Biochemist: The target is a thioredoxin domain-containing protein from Cytophagales.

Target sequence: MKVAERQRVHDVNDEQLRQLTHEHLKVFAKFTSENCDTCELLAPPFAKFSDDEEFKTILFVRLNSDENPVAKKIMQEKVAPFFVSYCQGRLLECDMLTTEVDVLSMLQRLQEFMPQTS

Starting nanobody: EVQLVESGGGLVQAGGSLRLSCAASGFTLGYYIVDWYRQAPGKQRVVVASIFLTGHTKYSNSVKGRFTISRDNAKNTVYLQMNSLKPEDTAVYYCAATEFDYYGEPTYEYWGQGTQVTVSS

Backbone model:
């Protein structure tokens, strides 16, 4: 298995996020900012989760909130690192998360979420 | 036609319990993020508990361990169980239901009228 095919964190902008949330059933997004030590701390575990077979059906994306006004608006008054889960284009939950355990917990709730069959 | 209505407030002694209800009619509450806010006299309205579409819950530090938010989709209702009440919990409590699109804009936002909780010492 090639390393490039297993690196599943995609750096995207607001317009690409809009498109991807409609094209993929489940999307897990990390919003970063400049001068964010916690963003750097969580980058390796975020990449590790994106390569995990358990989450192979989830699209992992990353946006720099300083360059993406929609991502910044979703954060409201909170700061990076900020995480958002989507299913069928619908925002399921979002929050600033500072630990690997909390990121994994949100990711697992996304994995377990039952899509609507209407 | 479309309504979000709080109930269950009242006067209670410190250390006591109350259960607030937030019932929706005219729309399906299970598709919304639901927050309980409270506004103490002379203070700004602040969020105390949230429940997301995934069922995950969040609490402010001031209520963590004492309050529990839950969702009953069959009854189209969200609850706030308030235990170990303190005088500083005295406030008008509001529920709010919000749907966000991928643009981060609230596409629909509904608020209840509020229910008074008074905790006597």
């Amino acid at each position: 298995m090639k390393v490039a095919e297993r690196q599943r964190v995609h750096d995207v902008n607001d317009e690409q996020l809009r498109q991807l949330t409609h094209e993929h059933l489940k999307v897990f997004a990390k919003f970063t900012s400049e001068n964010c030590d916690t963003c750097e701390l969580l980058a390796p575990p975020f990449a590790k989760f994106s390569d995990d077979e358990e989450f192979k059906t989830i699209l992992f994306v990353r946006l720099n909130s300083d360059e993406n006004p929609v991502a910044k608006k979703i954060m409201q008054e909170k700061v990076a690192p900020f995480f958002v889960s989507y299913c069928q284009g619908r925002l399921l939950e979002c929050d600033m998360l500072t630990t690997e355990v909390d990121v994994l917990s949100m990711l697992q709730r996304l994995q377990e979420f039952m899509p609507q069959t209407s | 036609e479309v309504q979000l209505v709080e109930s269950g407030g009242g006067l209670v002694q410190a250390g006591g319990s109350l259960r607030l209800s937030c019932a929706a009619s005219g729309f399906t509450l299970g598709y919304y993020i639901v927050d309980w806010y409270r506004q103490a006299p002379g203070k700004q309205r602040v969020v105390v508990a949230s429940i997301f579409l995934t069922g995950h819950t969040k609490y402010s530090n001031s209520v963590k361990g004492r309050f529990t938010i839950s969702r009953d989709n069959a009854k189209n209702t969200v609850y706030l169980q308030m235990n170990s009440l303190k005088p500083e919990d005295t406030a008008v409590y509001y529920c709010a239901a919000t749907e966000f699109d991928y643009y981060g804009e609230p596409t629909y936002e509904y608020w209840g009228q509020g229910t008074q909780v008074t905790v006597s010492s």

All structures and binding effects here are predictions, not measurements, and may be mistaken.

Numbering straight along each chain, the first round changes the binder's Tyr103 to Ser, in CDR3. What happens?

Structural biologist: It is predicted to bind better. The tyrosine hydrogen-bonds to the target's Arg18 and rests against Arg18 and Val70, whereas serine only grazes Val70, Lys73 and Ile74. Elsewhere, binder Tyr31 gains a backbone hydrogen bond to target Arg90, and binder Phe52 meets target Leu92. Removing the ring may let the loops settle more comfortably. Ser103 is carried forward.

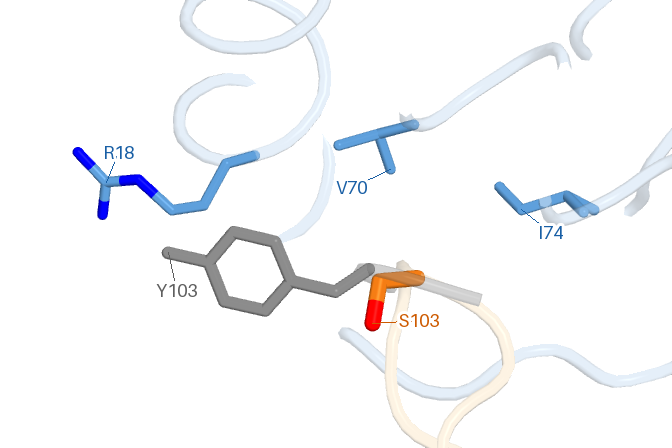
Tyr103 to Ser, with the old side chain gray, the new one orange, and target Arg18, Val70 and Ile74 blue. Here and below, any dashes link polar atoms that lie close in one sampled model; the text follows the consensus of the predictions, so the two can differ.

Biochemist: What about Tyr31 to Asn in CDR1, with Thr54 to Trp in CDR2?

Structural biologist: That ranks far lower than the best design so far. Asn31 preserves the contacts with target Arg90 and Gln116. Trp54 still touches target Leu92, Glu93 and Arg109 and reaches Phe113, but loses threonine's hydrogen bond to Glu93. The binder's Phe52 and His56 also lose contacts, suggesting that the large ring disturbs its neighbours.

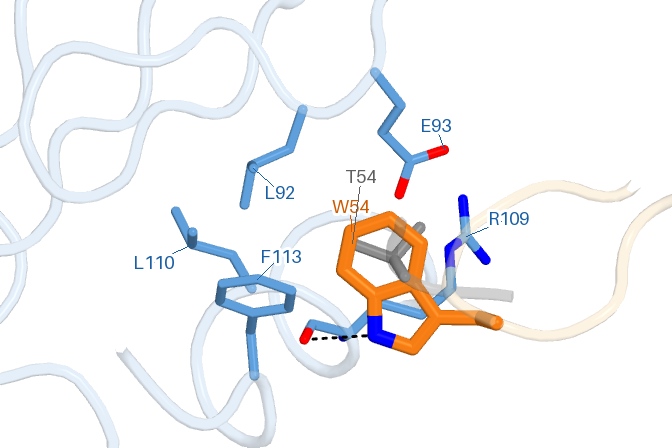
Thr54 to Trp, with target Leu92, Glu93, Arg109 and Phe113.

Biochemist: And Tyr31 to Asn paired with Thr54 to Glu?

Structural biologist: This is predicted to be very damaging too. Asn31 again holds the old contacts. Glu54 gives up target Leu92 and the hydrogen bond to Glu93, and puts a negative charge beside that acidic residue. Repulsion is plausible, though the shared Asn31 edit could contribute in both rounds.

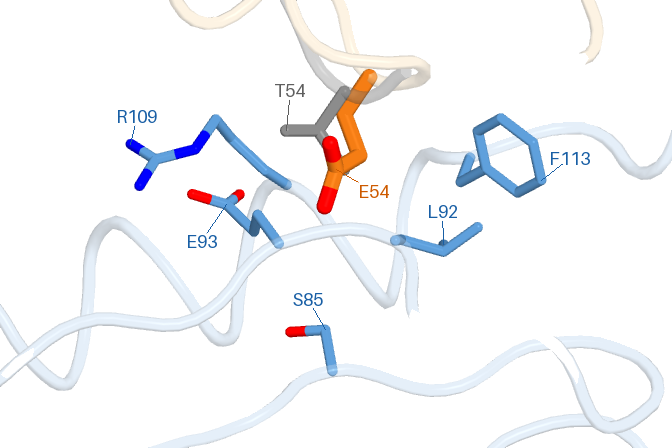
Thr54 to Glu, with target Leu92, Glu93 and Arg109.

Biochemist: How does Leu53 to Phe in CDR2 fare with Tyr102 to Leu in CDR3?

Structural biologist: It comes out far behind in the prediction. Tyr102 lies against target Leu17, Arg18, Thr21 and Tyr86, with backbone hydrogen bonds to Tyr86 and Gly89. Leucine retains only the packing against Arg18 and Tyr86. Phe53 gains a backbone bond to target Leu92 but leaves Phe113, and binder Phe100 loses its backbone bond to target Leu91. CDR3 looks less well anchored, but either edit could be responsible.

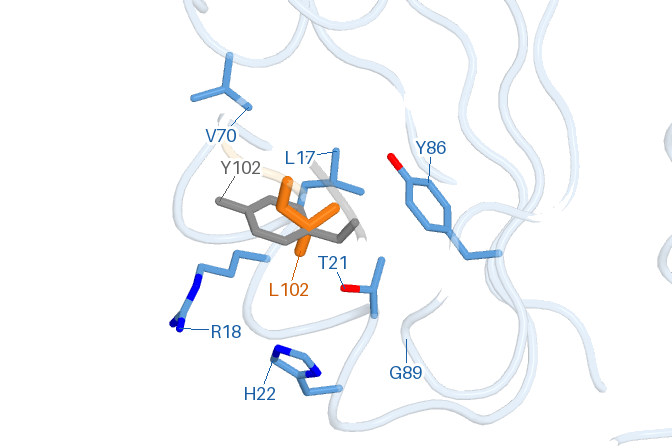
Tyr102 to Leu, with target Leu17, Arg18, Thr21, Tyr86 and Gly89.

Biochemist: What comes of Thr54 to Asn with Glu105 to Gln in CDR3?

Structural biologist: The design is expected to be a much weaker binder. Asn54 touches target Arg109 but lets go of Leu92 and Glu93. Neutral Gln105 cannot form glutamate's salt bridge with target Lys73 and hardly meets it. Both losses may matter.

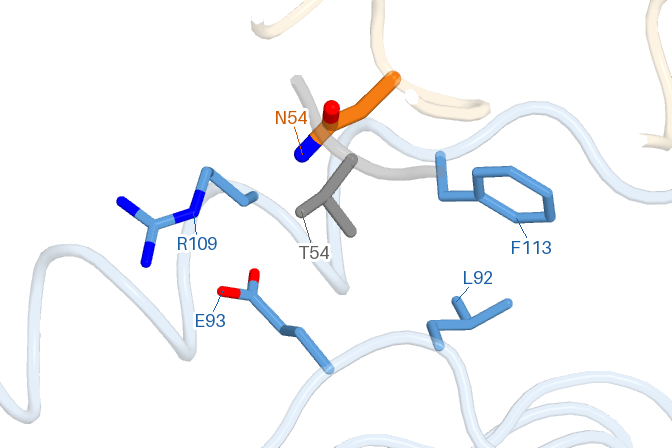
Thr54 to Asn, with target Leu92, Glu93 and Arg109.

Biochemist: And Tyr102 to Trp alone?

Structural biologist: It is predicted to be tolerated, ranking about the same. Tryptophan keeps the backbone bonds to target Tyr86 and Gly89 and most of the packing, trading Thr21 for Asp14 and Val70. This patch, where helices meet a strand, seems to accept either large aromatic ring. With no clear gain, Tyr102 stays.

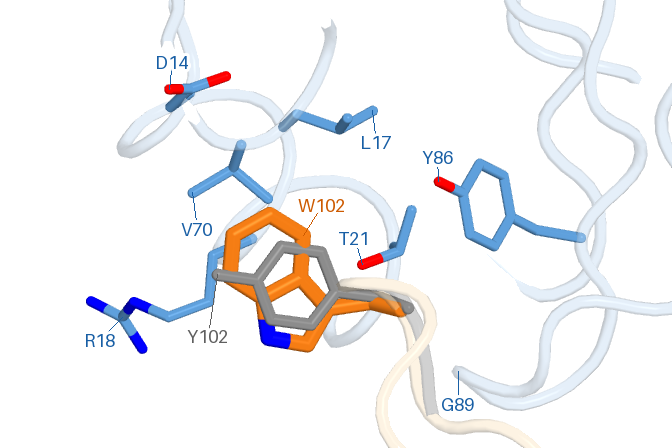
Tyr102 to Trp, with target Asp14, Leu17, Arg18, Val70 and Tyr86.

Biochemist: The next round combines Tyr31 to Ser and Thr54 to Asp. Where does it land?

Structural biologist: It ranks lower. Ser31 keeps the backbone bond to target Arg90 and hydrogen-bonds to Gln116. Asp54 forms a salt bridge with target Arg109, but loses Leu92 and faces Glu93 with a like charge instead of a hydrogen bond. Because the target's opposite charges sit close together, attracting one probably means repelling the other.

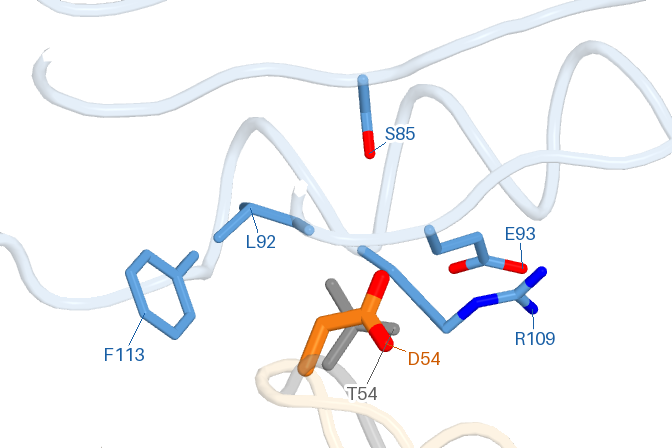
Thr54 to Asp, with target Leu92, Glu93 and Arg109.

Biochemist: What does Phe52 to Asn, in CDR2, do by itself?

Structural biologist: It is predicted to bind far worse. The phenyl ring covers Leu92 and Glu93 on the target's strand, which the small, polar asparagine scarcely reaches. Binder Tyr31 gains target Phe113 but loses its bond to Arg90, and binder His56 parts from Glu93. As a lone edit, this shows that position 52 matters in the model, probably by offering a broad nonpolar face.

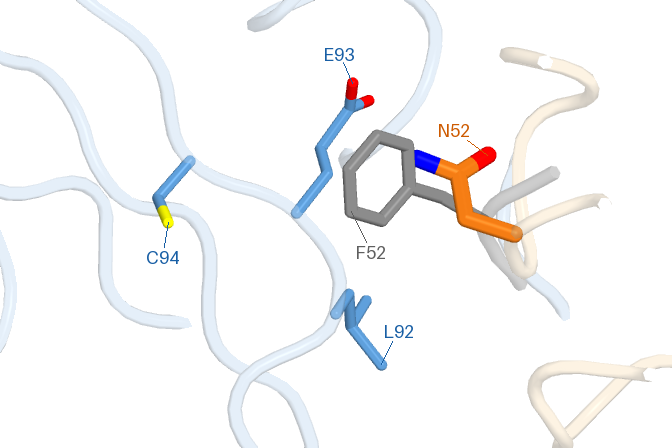
Phe52 to Asn, with target Leu92, Glu93 and Cys94.

Biochemist: How about Ile33 to Asp in CDR1, with Asp101 to Ile in CDR3?

Structural biologist: That ranks far lower. Ile33 only brushes target Leu91 and Leu92, and Asp101 skims Gly89 and Leu91. The edited binder cannot be placed reliably on the target, and such light contacts do not explain why.

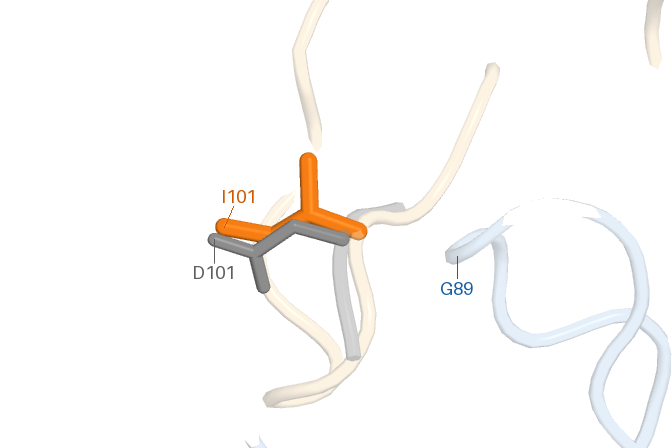
Asp101 to Ile, with target Gly89.

Biochemist: And Leu53 to Val, with Phe100 to Met in CDR3?

Structural biologist: The pair comes out ahead in the prediction. Val53 keeps leucine's nonpolar contacts with target Leu92 and Phe113, and recovers a backbone hydrogen bond to Leu92 that the starting design has. Met100 preserves the backbone bond to target Leu91. Binder Tyr31 trades its Arg90 bond for contact with Phe113, and binder Phe52 slips off Leu92. The shorter valine may help the backbones pair, though its share cannot be separated here. Both edits are kept.

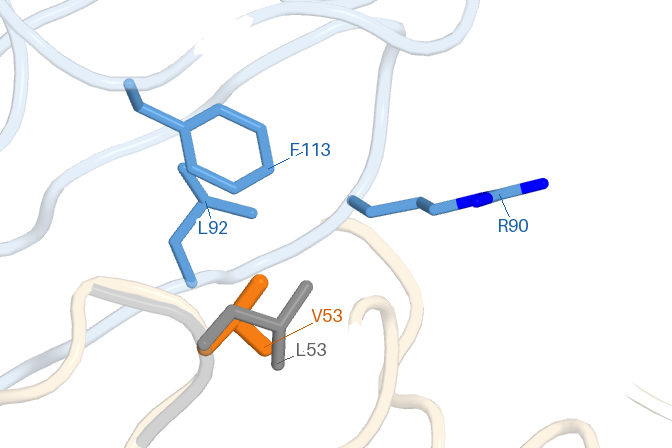
Leu53 to Val, with target Arg90, Leu92 and Phe113.

Biochemist: What follows from His56 to Asn in CDR2, with Glu105 to Asp?

Structural biologist: Together they are predicted to be advantageous. Like histidine, Asn56 sits against target Glu93 and Arg109, and it adds a hydrogen bond to Glu93. Asp105 maintains the salt bridge to target Lys73 with a shorter side chain, while binder Ser103 now hydrogen-bonds to that lysine. Either new bond could account for the gain, and both edits join the best design so far.

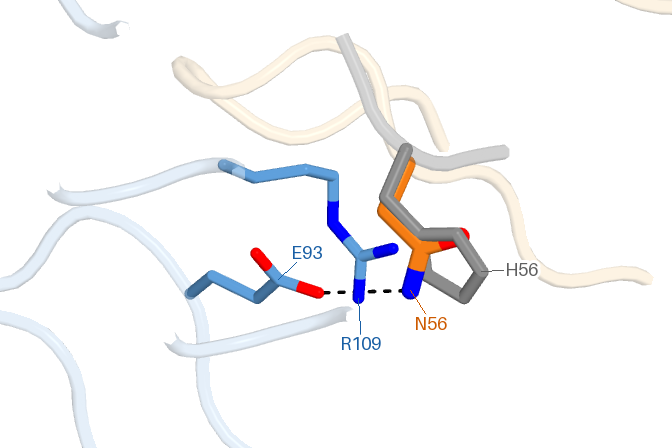
His56 to Asn, with target Glu93 and Arg109.

Biochemist: What about Phe52 to Ile with Tyr102 to Ile?

Structural biologist: This is expected to be a far weaker binder. Beforehand, Phe52 leans on target Glu93, and Tyr102 nestles among Leu17, Arg18, His22, Val70 and Tyr86. Afterwards there is no dependable model of the complex. Branched aliphatic side chains may be poor substitutes for these rings, consistent with the earlier edits at both positions.

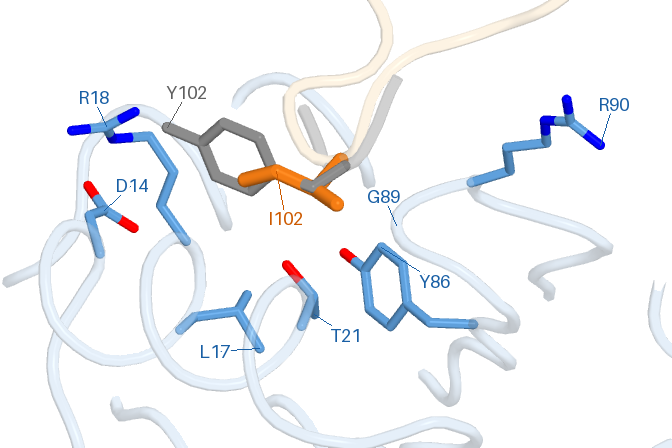
Tyr102 to Ile, with target Leu17, Arg18, Tyr86 and Gly89.

Biochemist: How does Val53 to Leu do alongside Glu99 to Asp in CDR3?

Structural biologist: It is predicted to bind worse. Leu53 still touches target Leu92 and Phe113, but the backbone bond to Leu92 disappears. Asp99 retains the salt bridge with target Arg90 without the longer glutamate's packing against it. Binder Asn56 also stops packing against Glu93. Preserving charge and nonpolar character apparently does not preserve the fit.

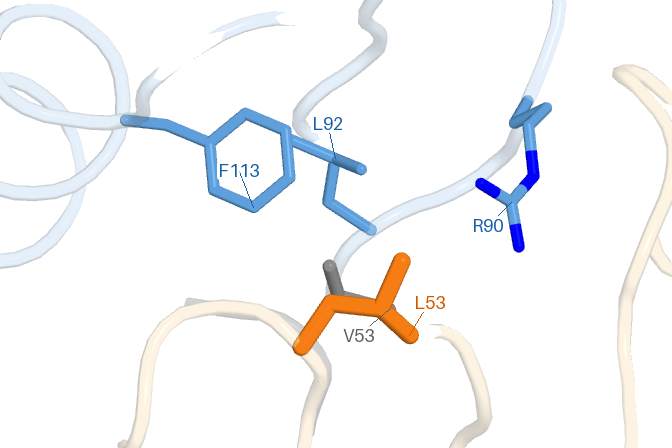
Val53 to Leu, with target Arg90, Leu92 and Phe113.

Biochemist: And Thr54 to Arg on its own?

Structural biologist: It is predicted to be severely damaging. Arginine abandons threonine's contacts with target Leu92, Glu93 and Arg109 and only glances off Asp95. Binder Phe52 loses Glu93, and Val53 loses both its packing and its backbone bond with Leu92. The long, charged side chain seems not to fit, dislodging CDR2 from the strand.

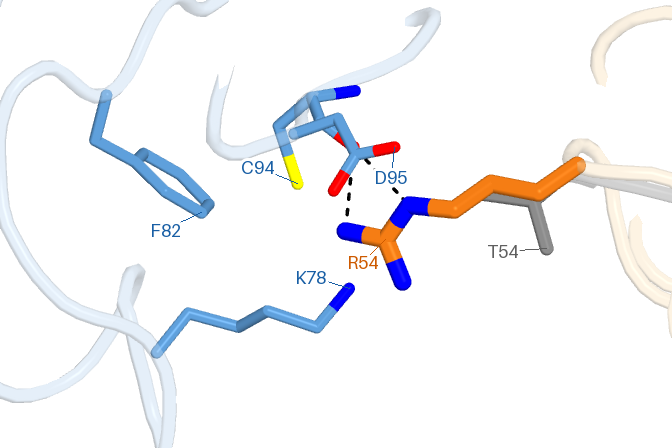
Thr54 to Arg, with the old binder laid onto the new pose, and target Lys78, Phe82, Cys94 and Asp95.

Biochemist: Where does Val53 to Met with Met100 to Val fall?

Structural biologist: It comes out behind in the prediction. Val100 keeps the backbone bond to target Leu91 and adds packing there. Met53 touches target Leu92 and Phe113 but lacks the backbone bond to Leu92, and binder Ser103 loses its bond to Lys73. The resemblance to Leu53 hints that valine fits best, although neither comparison isolates it.

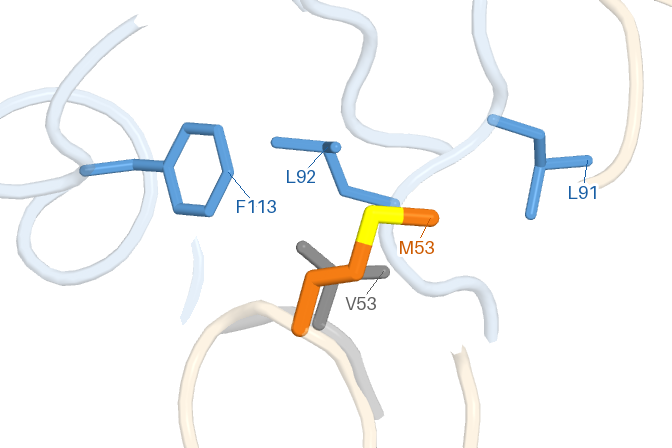
Val53 to Met, with target Leu91, Leu92 and Phe113.

Biochemist: What about Thr54 to Ser with Asp105 to Tyr?

Structural biologist: That ranks far lower. Serine keeps the hydrogen bond to target Glu93 but loses Leu92, presumably for want of threonine's methyl group. Tyr105 finds no lasting contact, so target Lys73 loses its salt bridge, along with the hydrogen bond from binder Ser103. Either site could drive the drop.

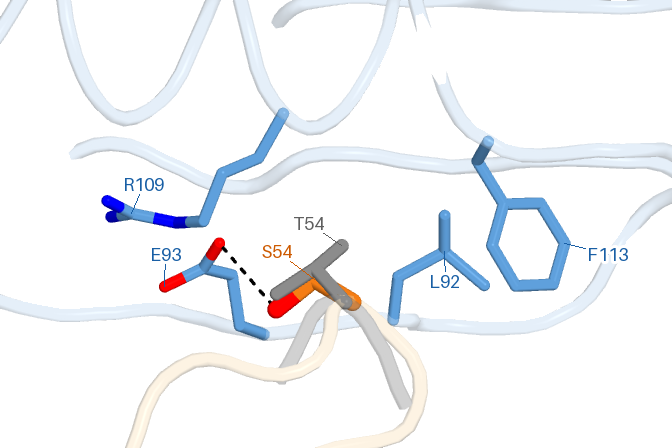
Thr54 to Ser, with target Leu92, Glu93 and Arg109.

Biochemist: Which design is best overall?

Structural biologist: The one combining Leu53 to Val, His56 to Asn, Phe100 to Met, Tyr103 to Ser and Glu105 to Asp. It is predicted to bind far better than the start, with a confidently modelled interface.

Its sequence: EVQLVESGGGLVQAGGSLRLSCAASGFTLGYYIVDWYRQAPGKQRVVVASIFVTGNTKYSNSVKGRFTISRDNAKNTVYLQMNSLKPEDTAVYYCAATEMDYSGDPTYEYWGQGTQVTVSS

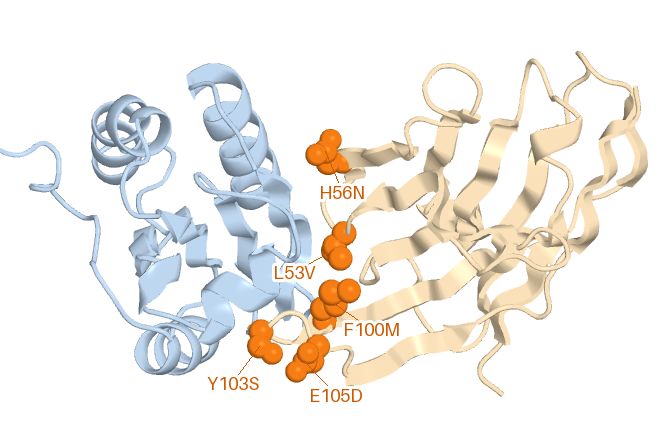
The whole final complex, target pale blue and binder pale orange, with side chains that differ from the start as orange spheres.

Biochemist: So what does this target want from a binder?

Structural biologist: The predictions favor a close fit along the target strand from Arg90 to Asp95. Binder positions 53 and 100 pair with its backbone, while Glu99 and Lys58 form salt bridges at its ends. In CDR2, they favor an aromatic ring at 52, a compact nonpolar residue at 53, a small hydrogen-bond donor at 56, and threonine at 54, the only residue tried there that both bonds to target Glu93 and touches Leu92. In CDR3, they favor tyrosine or tryptophan at 102, with a small polar residue at 103 and an acid at 105 facing target Lys73.

They argue against bulk or charge at 54, removing the rings at 52 or 102, and losing the charge at 105. The evidence is most direct where single edits test a position, at 52, 54, 102 and 103; the other side-chain preferences are inferred from paired edits.